The binder covers a surface of a bacterial putative pre-16S rRNA nuclease formed mainly by a loop rich in nonpolar side chains and a helix near the C-terminus. The binder itself is a minibinder of 94 residues. All structures and changes in binding described here are computed, not measured.

Target sequence: MGDLGRVMALDVGDARIGVAFSDPLRVIASPHGVVKAAPRAVALAELKRMAAEREAVLVVAGLPLESSGDEGPQAAKVRAFMEEFSREIPLPVVLQDERLTTVSAERVLISANMRRENRRGVVDKVAAAHILQAWLDRAASRRAAAE

Starting binder sequence: QKIELDKGKIKVYVYFAVEKTLKVERVEVFDLKGNKNGIGVFRLDGKDTLILRVIRDGDDIIVRVALYVKKDLTEKEKDEKVKLVKEFVEKLLQ

Folding the sequences together gives this model.
């Protein structure tokens, strides 16, 4: 019933962070951009600016669990990053289990004239969009069931 | 608003929002006829932006539709838009 608002999604990697945003009614996820992961203070400042510019109200970050369901080194890195994120950016954060995303075949790539040096960045922001779309679909299903 | 099609096998949920400056990045649509999950961005009547997500849930199809309009609509106007969305989705999924 209440207003929804854009959701920002992050695919936190060692070198780069992929960024995606939803539409305000949370129906689709769209790839947005890529941020260098280091230096961390610079990365957080850029993410804060992006979130403010798009008026995001919630952040979803992918949590790369091992196939067993255990948290490995990558999940620990993501948790540490998102804890620091939360100290600097006052938005609710949800961690999304990446094992539950099966949308590897969706083609959400922006076909606009992308430079070759940005090809890896395109993959990163598409991954963020996949994480977000899975979350959006599940959240919508929960809302429909509750109504 | 909710619409049921094909004896309840297709459930369409329509949401409205006023958005004067919506930026919509191009999203490529693949196979919306129920073979796979899909995403679409369309112009309805040349003014409104219709965004839709199609998901298969077993034998059922769920369609979530965001309709972005330029001004608040009366309930009657919303009903008229819902009828247009229903027709659009029926053609799209045939």
């Amino acid at each position: 019933m209440g207003d929804l608002g854009r959701v920002m999604a992050l695919d936190v990697g060692d070198a780069r962070i992929g960024v995606a945003f939803s539409d305000p009614l949370r129906v689709i996820a769209s790839p947005h951009g890529v941020v260098k992961a280091a230096p961390r203070a610079v990365a957080l400042a850029e993410l804060k600016r992006m979130a403010a510019e798009r008026e995001a109200v919630l952040v979803v970050a992918g949590l790369p669990l091992e196939s067993s369901g255990d948290e490995g080194p990558q999940a620990a890195k993501v948790r540490a990053f998102m804890e620091e994120f939360s100290r600097e950016i006052p938005l609710p954060v949800v961690l999304q289990d990446e094992r539950l995303t099966t949308v590897s075949a969706e083609r959400v790539l922006i076909s606009a004239n992308m430079r070759r040096e940005n090809r890896r960045g395109v993959v990163d922001k598409v991954a963020a969009a996949h994480i977000l779309q899975a979350w959006l679909d599940r959240a919508a299903s929960r809302r429909a069931a509750a109504e | 608003q909710k619409i049921e099609l094909d004896k309840g096998k297709i459930k369409v949920y329509v949401y409205f929002a006023v958005e004067k400056t919506l930026k919509v990045e191009r999203v490529e649509v693949f196979d919306l006829k129920g073979n796979k999950n899909g995403i679409g961005v369309f112009r309805l009547d040349g003014k409104d932006t219709l965004i839709l997500r199609v998901i298969r849930d077993g034998d059922d199809i769920i369609v979530r539709v965001a309709l972005y309009v330029k001004k608040d609509l009366t309930e009657k106007e919303k009903d008229e838009k819902v009828k247009l969305v229903k027709e659009f989705v029926e053609k799209l999924l045939q």

The target loop runs from Asp23 to Ile28 and meets binder residues Tyr15, Ala17, Ile39, Ile51, Ala66 and Tyr68. The target helix presents Gln133, Asp137 and Ala140 to binder residues Arg53, Ile55 and Arg64. Each variant is built from and compared with the best design so far, called the reference, which is initially the starting binder.

Ala17Val enlarges a residue on binder strand 2 that rests against target Leu25. Bearing this substitution, the binder is predicted to bind the target far less strongly. No reliable bound arrangement emerges, so new contacts cannot be assigned. Valine's two extra methyl groups may crowd a space that suits alanine.

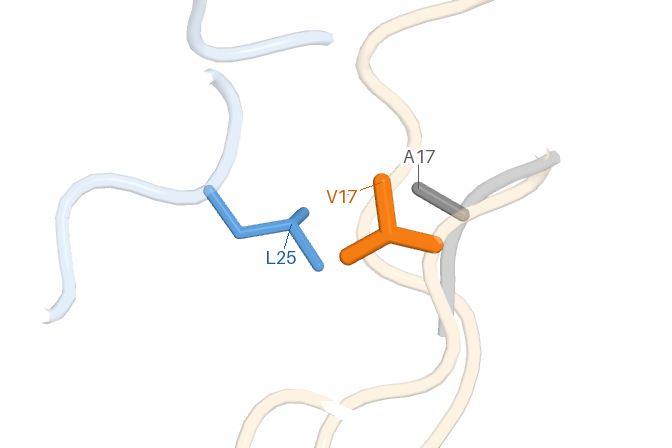
Ala17Val is overlaid on the reference pose near target Leu25, with the old side chain gray, the new one orange and the target residue blue. Dashes in these pictures mark polar contacts in a single prediction; the text follows the consensus of the predictions, so the two can differ.

Glu25Asp/Ile51Tyr alters a binder loop residue that grazes target Pro31, His32 and Arg54, and a strand 4 residue seated against target Asp23, Val27 and Ile28. Once both edits are in the sequence, affinity is expected to be much lower. The binder's placement becomes uncertain. A tyrosine ring may be too bulky for the isoleucine's site, but the two effects cannot be separated.

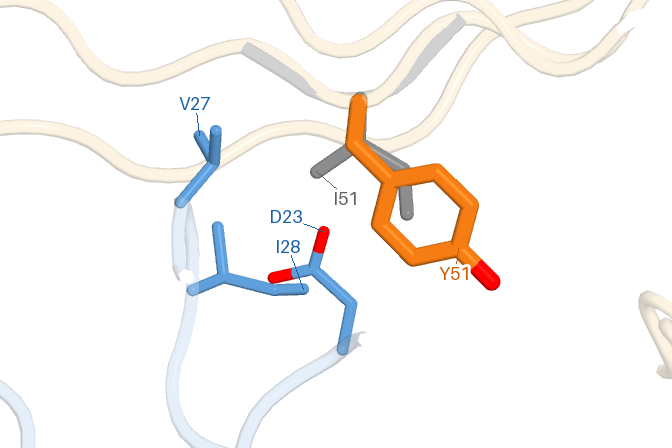
Ile51Tyr is overlaid on the reference pose beside target Asp23, Val27 and Ile28.

Ile51His/Arg53His replaces the same isoleucine and its strand 4 neighbor Arg53, which lies against target Gln133 and forms a salt bridge with Asp137. In this variant, the modelled association is far weaker than in the reference, and no dependable pose is found. Histidine is more polar than isoleucine, shorter than arginine and mostly neutral, so either edit could be responsible.

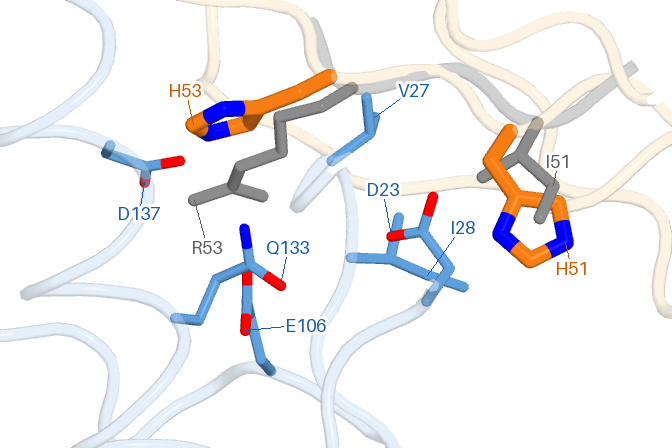
Ile51His/Arg53His is overlaid on the reference pose among target residues including Val27, Ile28, Gln133 and Asp137.

Phe30Met/Arg53Met changes that arginine along with a binder loop residue that only brushes target Glu106. Predicted binding strength for the pair is far below that of the reference. The new contacts are unresolved. Loss of the salt bridge is a plausible cause, although this variant alone cannot establish it.

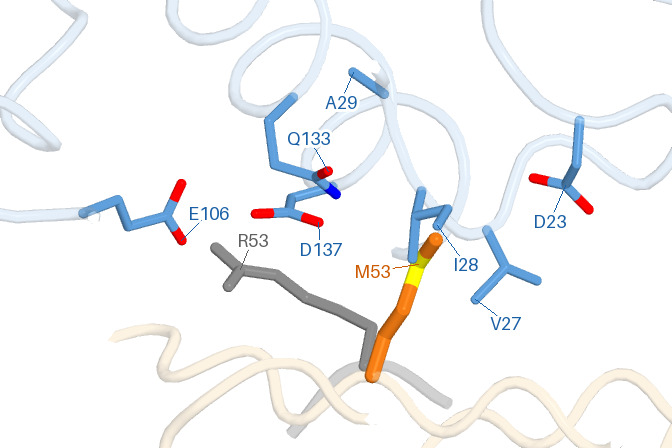
Arg53Met is overlaid on the reference pose among target residues including Ile28, Glu106, Gln133 and Asp137.

Arg53Leu changes only the partner of target Gln133 and Asp137. With this substitution, the binder is computed to hold the target much less tightly and has no well-defined position on it. Leucine offers nonpolar surface but cannot pair with aspartate, which suggests that arginine's charge or reach matters.

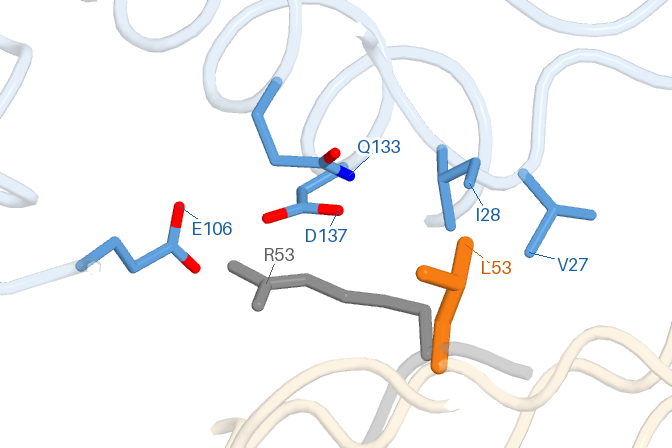
Arg53Leu is overlaid on the reference pose near target Val27, Ile28, Glu106, Gln133 and Asp137.

Leu52Tyr/Arg64Lys edits a strand 4 residue at the fringe of target Val27 and Ile28, and a strand 5 residue that leans on target Ala140. With both in place, predicted affinity is far lower. No contacts can be assigned with confidence. Lysine preserves the positive charge, so the cost may lie in losing arginine's shape and hydrogen-bonding capacity, in accommodating tyrosine, or in both.

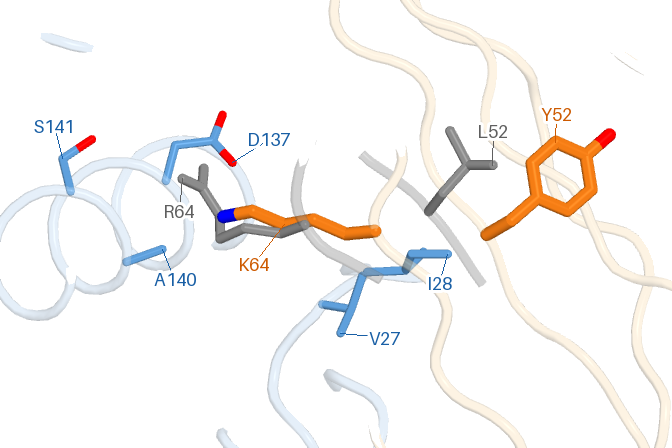
Leu52Tyr/Arg64Lys is shown with target Val27, Ile28, Asp137, Ala140 and Ser141.

Arg53Met, now on its own, replaces the side chain paired with target Asp137. In this variant, the computed interaction is much weaker than in the reference, and the pose is unreliable. The edit is therefore damaging even without Phe30Met. Methionine is long and flexible, but these properties apparently cannot stand in for arginine's charged tip.

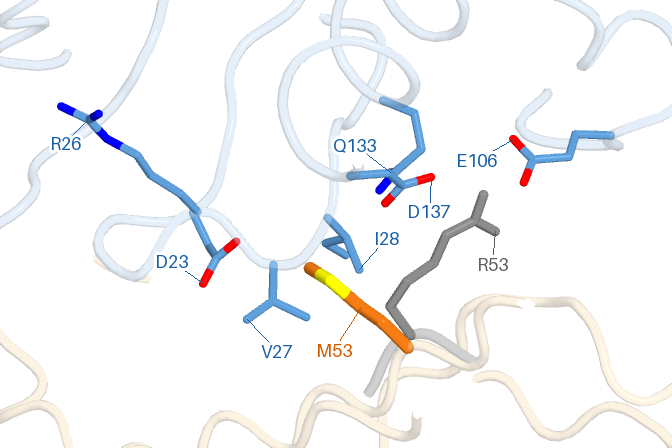
Arg53Met is overlaid on the reference pose beside target residues including Val27, Ile28, Gln133 and Asp137.

Ile39Ser puts a small polar residue on strand 3, where isoleucine contacts target Ile28. Modelled binding strength is higher than for the reference, so this variant becomes the new reference. Ser39 makes only glancing contact with target Ile28 and Gln133. Reduced bulk may help the surfaces settle together, but the contacts do not explain the gain.

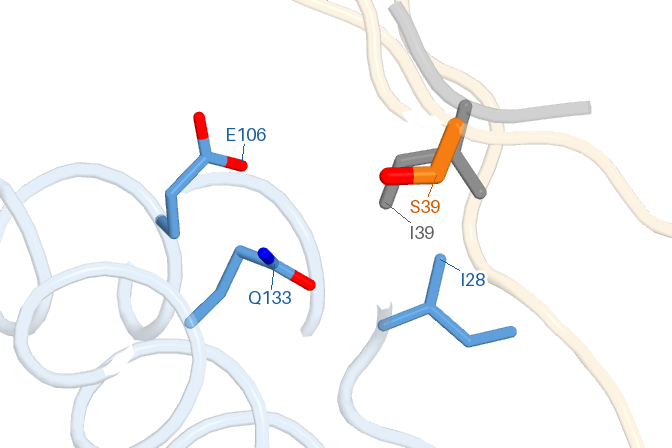
Ile39Ser is shown with target Ile28, Glu106 and Gln133.

Arg64Glu reverses the charge of the strand 5 residue that meets target Ala140 in the starting complex. Carrying this edit, the binder is predicted to bind far less strongly. Its bound position is uncertain. Glutamate may be repelled by target Asp137, or may simply lack arginine's reach and hydrogen-bond donors.

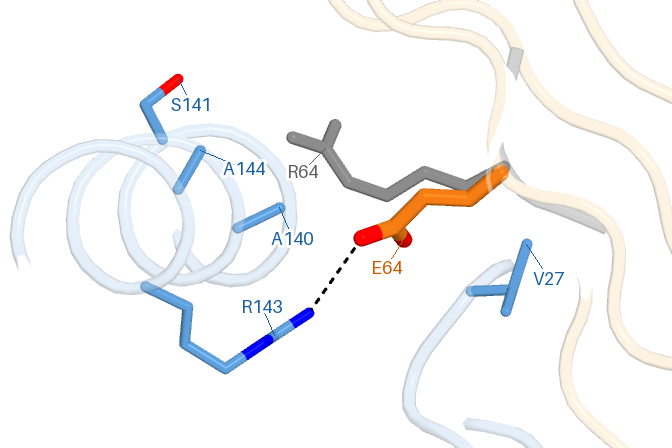
Arg64Glu is shown with target Val27, Ala140, Ser141, Arg143 and Ala144.

Tyr15Glu/Arg43Lys changes a strand 2 tyrosine, which touches target Met1 in the current reference, and a strand 3 arginine with no persistent target contact. Once these edits are present, affinity is expected to be higher, and both are carried forward. Glu15 lies against target Leu25, while Lys43 still lacks a steady partner. Elsewhere, binder Tyr13 and Ile62 gain contact with target Ala144, and binder Arg64 gains a hydrogen bond to the Leu25 backbone. A shift in seating may explain the improvement, though neither edit can be credited alone.

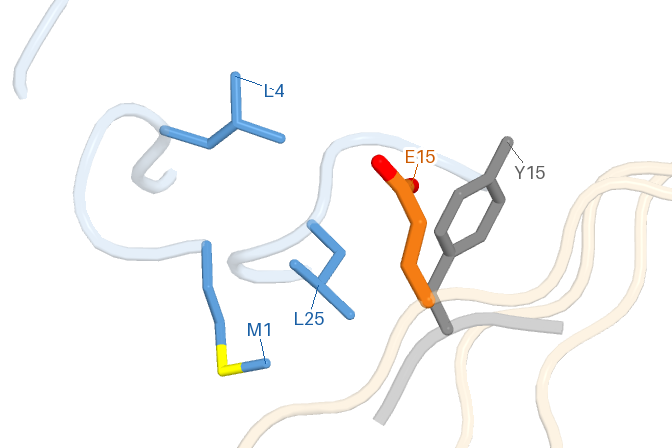
Tyr15Glu is shown with target Met1, Leu4 and Leu25.

Arg53Tyr places an aromatic ring at the position facing target Gln133 and Asp137. In this variant, predicted binding is far weaker than in the reference. No trustworthy complex results. Tyrosine can donate a hydrogen bond, but its neutral hydroxyl is probably a poor replacement for a charged group.

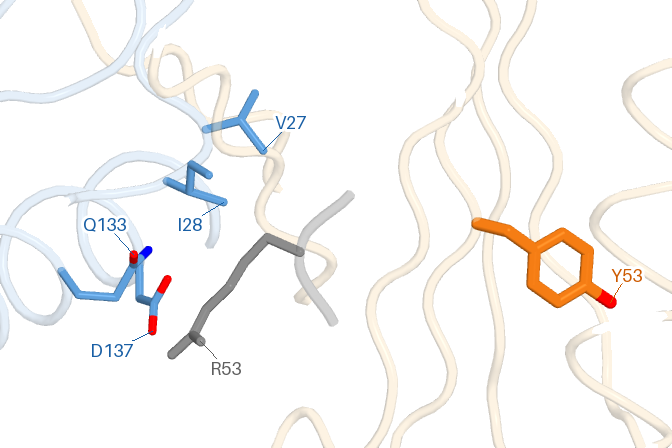
Arg53Tyr is overlaid on the reference pose beside target Val27, Ile28, Gln133 and Asp137.

Tyr13Phe removes the hydroxyl from a strand 2 residue resting on target Ala144. Computed binding strength is about level with the reference, which keeps its tyrosine. Phe13 maintains the Ala144 contact, suggesting that the ring suffices and the hydroxyl adds little in this setting.

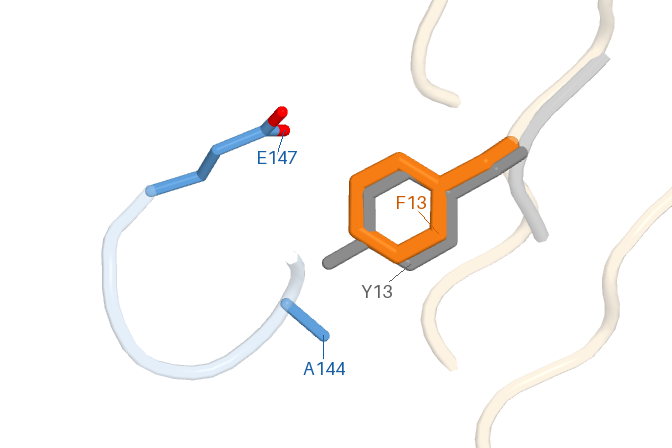
Tyr13Phe is shown with target Ala144 and Glu147.

Arg53Gln exchanges the salt-bridge partner of target Asp137 for a neutral amide. Bearing glutamine here, the binder is expected to bind much less strongly, and it cannot be placed reliably. Polarity without arginine's charge and length appears insufficient.

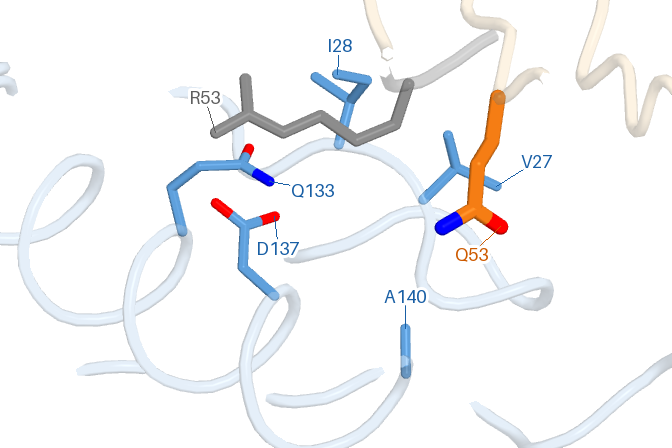
Arg53Gln is shown with target Val27, Ile28, Gln133, Asp137 and Ala140.

Arg53Met again replaces the arginine facing target Gln133 and Asp137, this time in a reference carrying Tyr15Glu/Ile39Ser/Arg43Lys. Once it is in the sequence, modelled affinity is far lower. The pose is again unresolved, so the gains elsewhere do not seem to relieve the dependence on arginine.

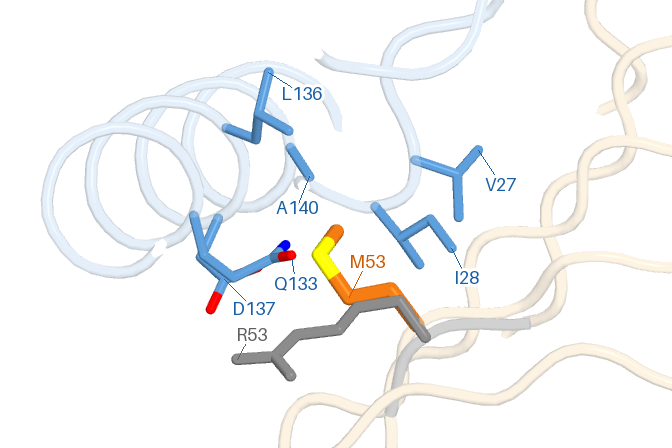
Arg53Met is overlaid on the reference pose near target residues including Gln133, Leu136, Asp137 and Ala140.

Ile51Leu/Ala66Gly reshapes the strand 4 side chain against target Asp23, Val27 and Ile28, and removes a strand 5 methyl group that touches target Leu25 and Val27. In this variant, the predicted association is stronger than in the reference, and both edits are kept. Leu51 retains the isoleucine's partners, Gly66 only skims Leu25 and Val27, and binder Ser39 now sits against target Ile28. The target loop may nestle differently against the binder's sheet, but the separate contributions of the edits are unknown.

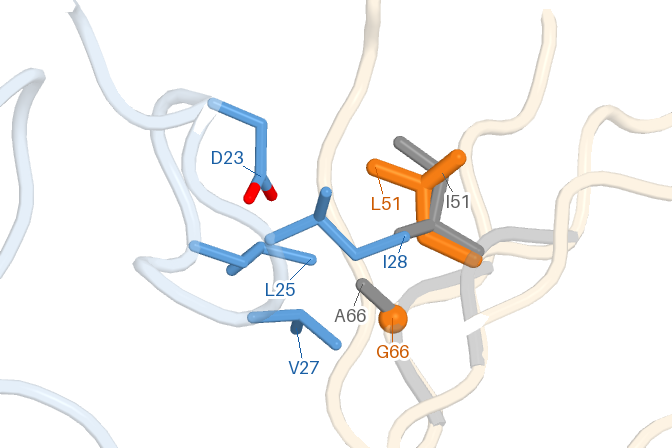
Ile51Leu/Ala66Gly is shown with target Asp23, Leu25, Val27 and Ile28.

The best design overall carries Tyr15Glu/Ile39Ser/Arg43Lys/Ile51Leu/Ala66Gly. It is predicted to bind far better than the starting binder, and its interface is modelled with confidence.

Final binder sequence: QKIELDKGKIKVYVEFAVEKTLKVERVEVFDLKGNKNGSGVFKLDGKDTLLLRVIRDGDDIIVRVGLYVKKDLTEKEKDEKVKLVKEFVEKLLQ

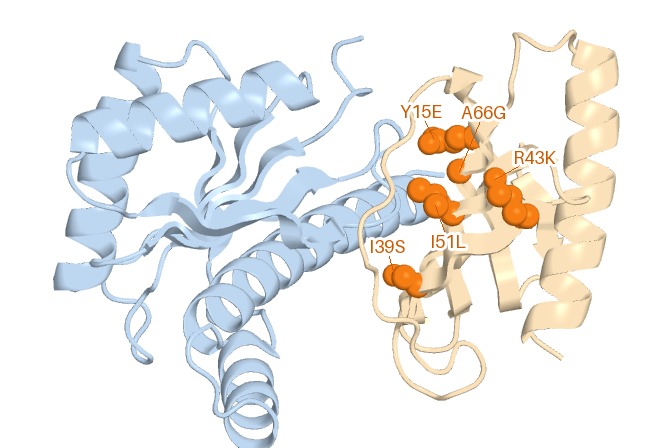
The final complex is shown with the target pale blue, the binder pale orange and the side chains that differ from the start as orange spheres.

Against the target helix, the predictions most clearly favor arginine at binder position 53, lying along Gln133 and paired with Asp137. Leucine, methionine, tyrosine and glutamine each cause a large predicted loss there. Arginine is also favored at position 64, where in the final model it touches target Val27 and Ala140 and hydrogen-bonds to the backbone of Leu25 and Arg26. Glutamate at this position fares poorly despite the nearby positive charge of target Arg143. Binder Ile55, Ile62 and an aromatic ring at position 13 cover the helix from Asp137 to Ala144, while binder Lys2 forms a salt bridge with target Glu147 just beyond it.

Against the target loop, the predictions favor compact packing: alanine rather than valine at position 17, serine rather than isoleucine at 39, and leucine at 51 together with glycine at 66. Glu15, introduced with Lys43, rests on target Leu25. Binder Tyr68 hydrogen-bonds to target Asp23 and the Leu25 backbone, although no variant tests its importance. Rings at position 51 and the Leu52Tyr/Arg64Lys changes warrant caution, with evidence only from paired edits. The clearest things to avoid, according to the predictions, are added bulk at position 17, a negative charge at 64 and the loss of arginine at 53.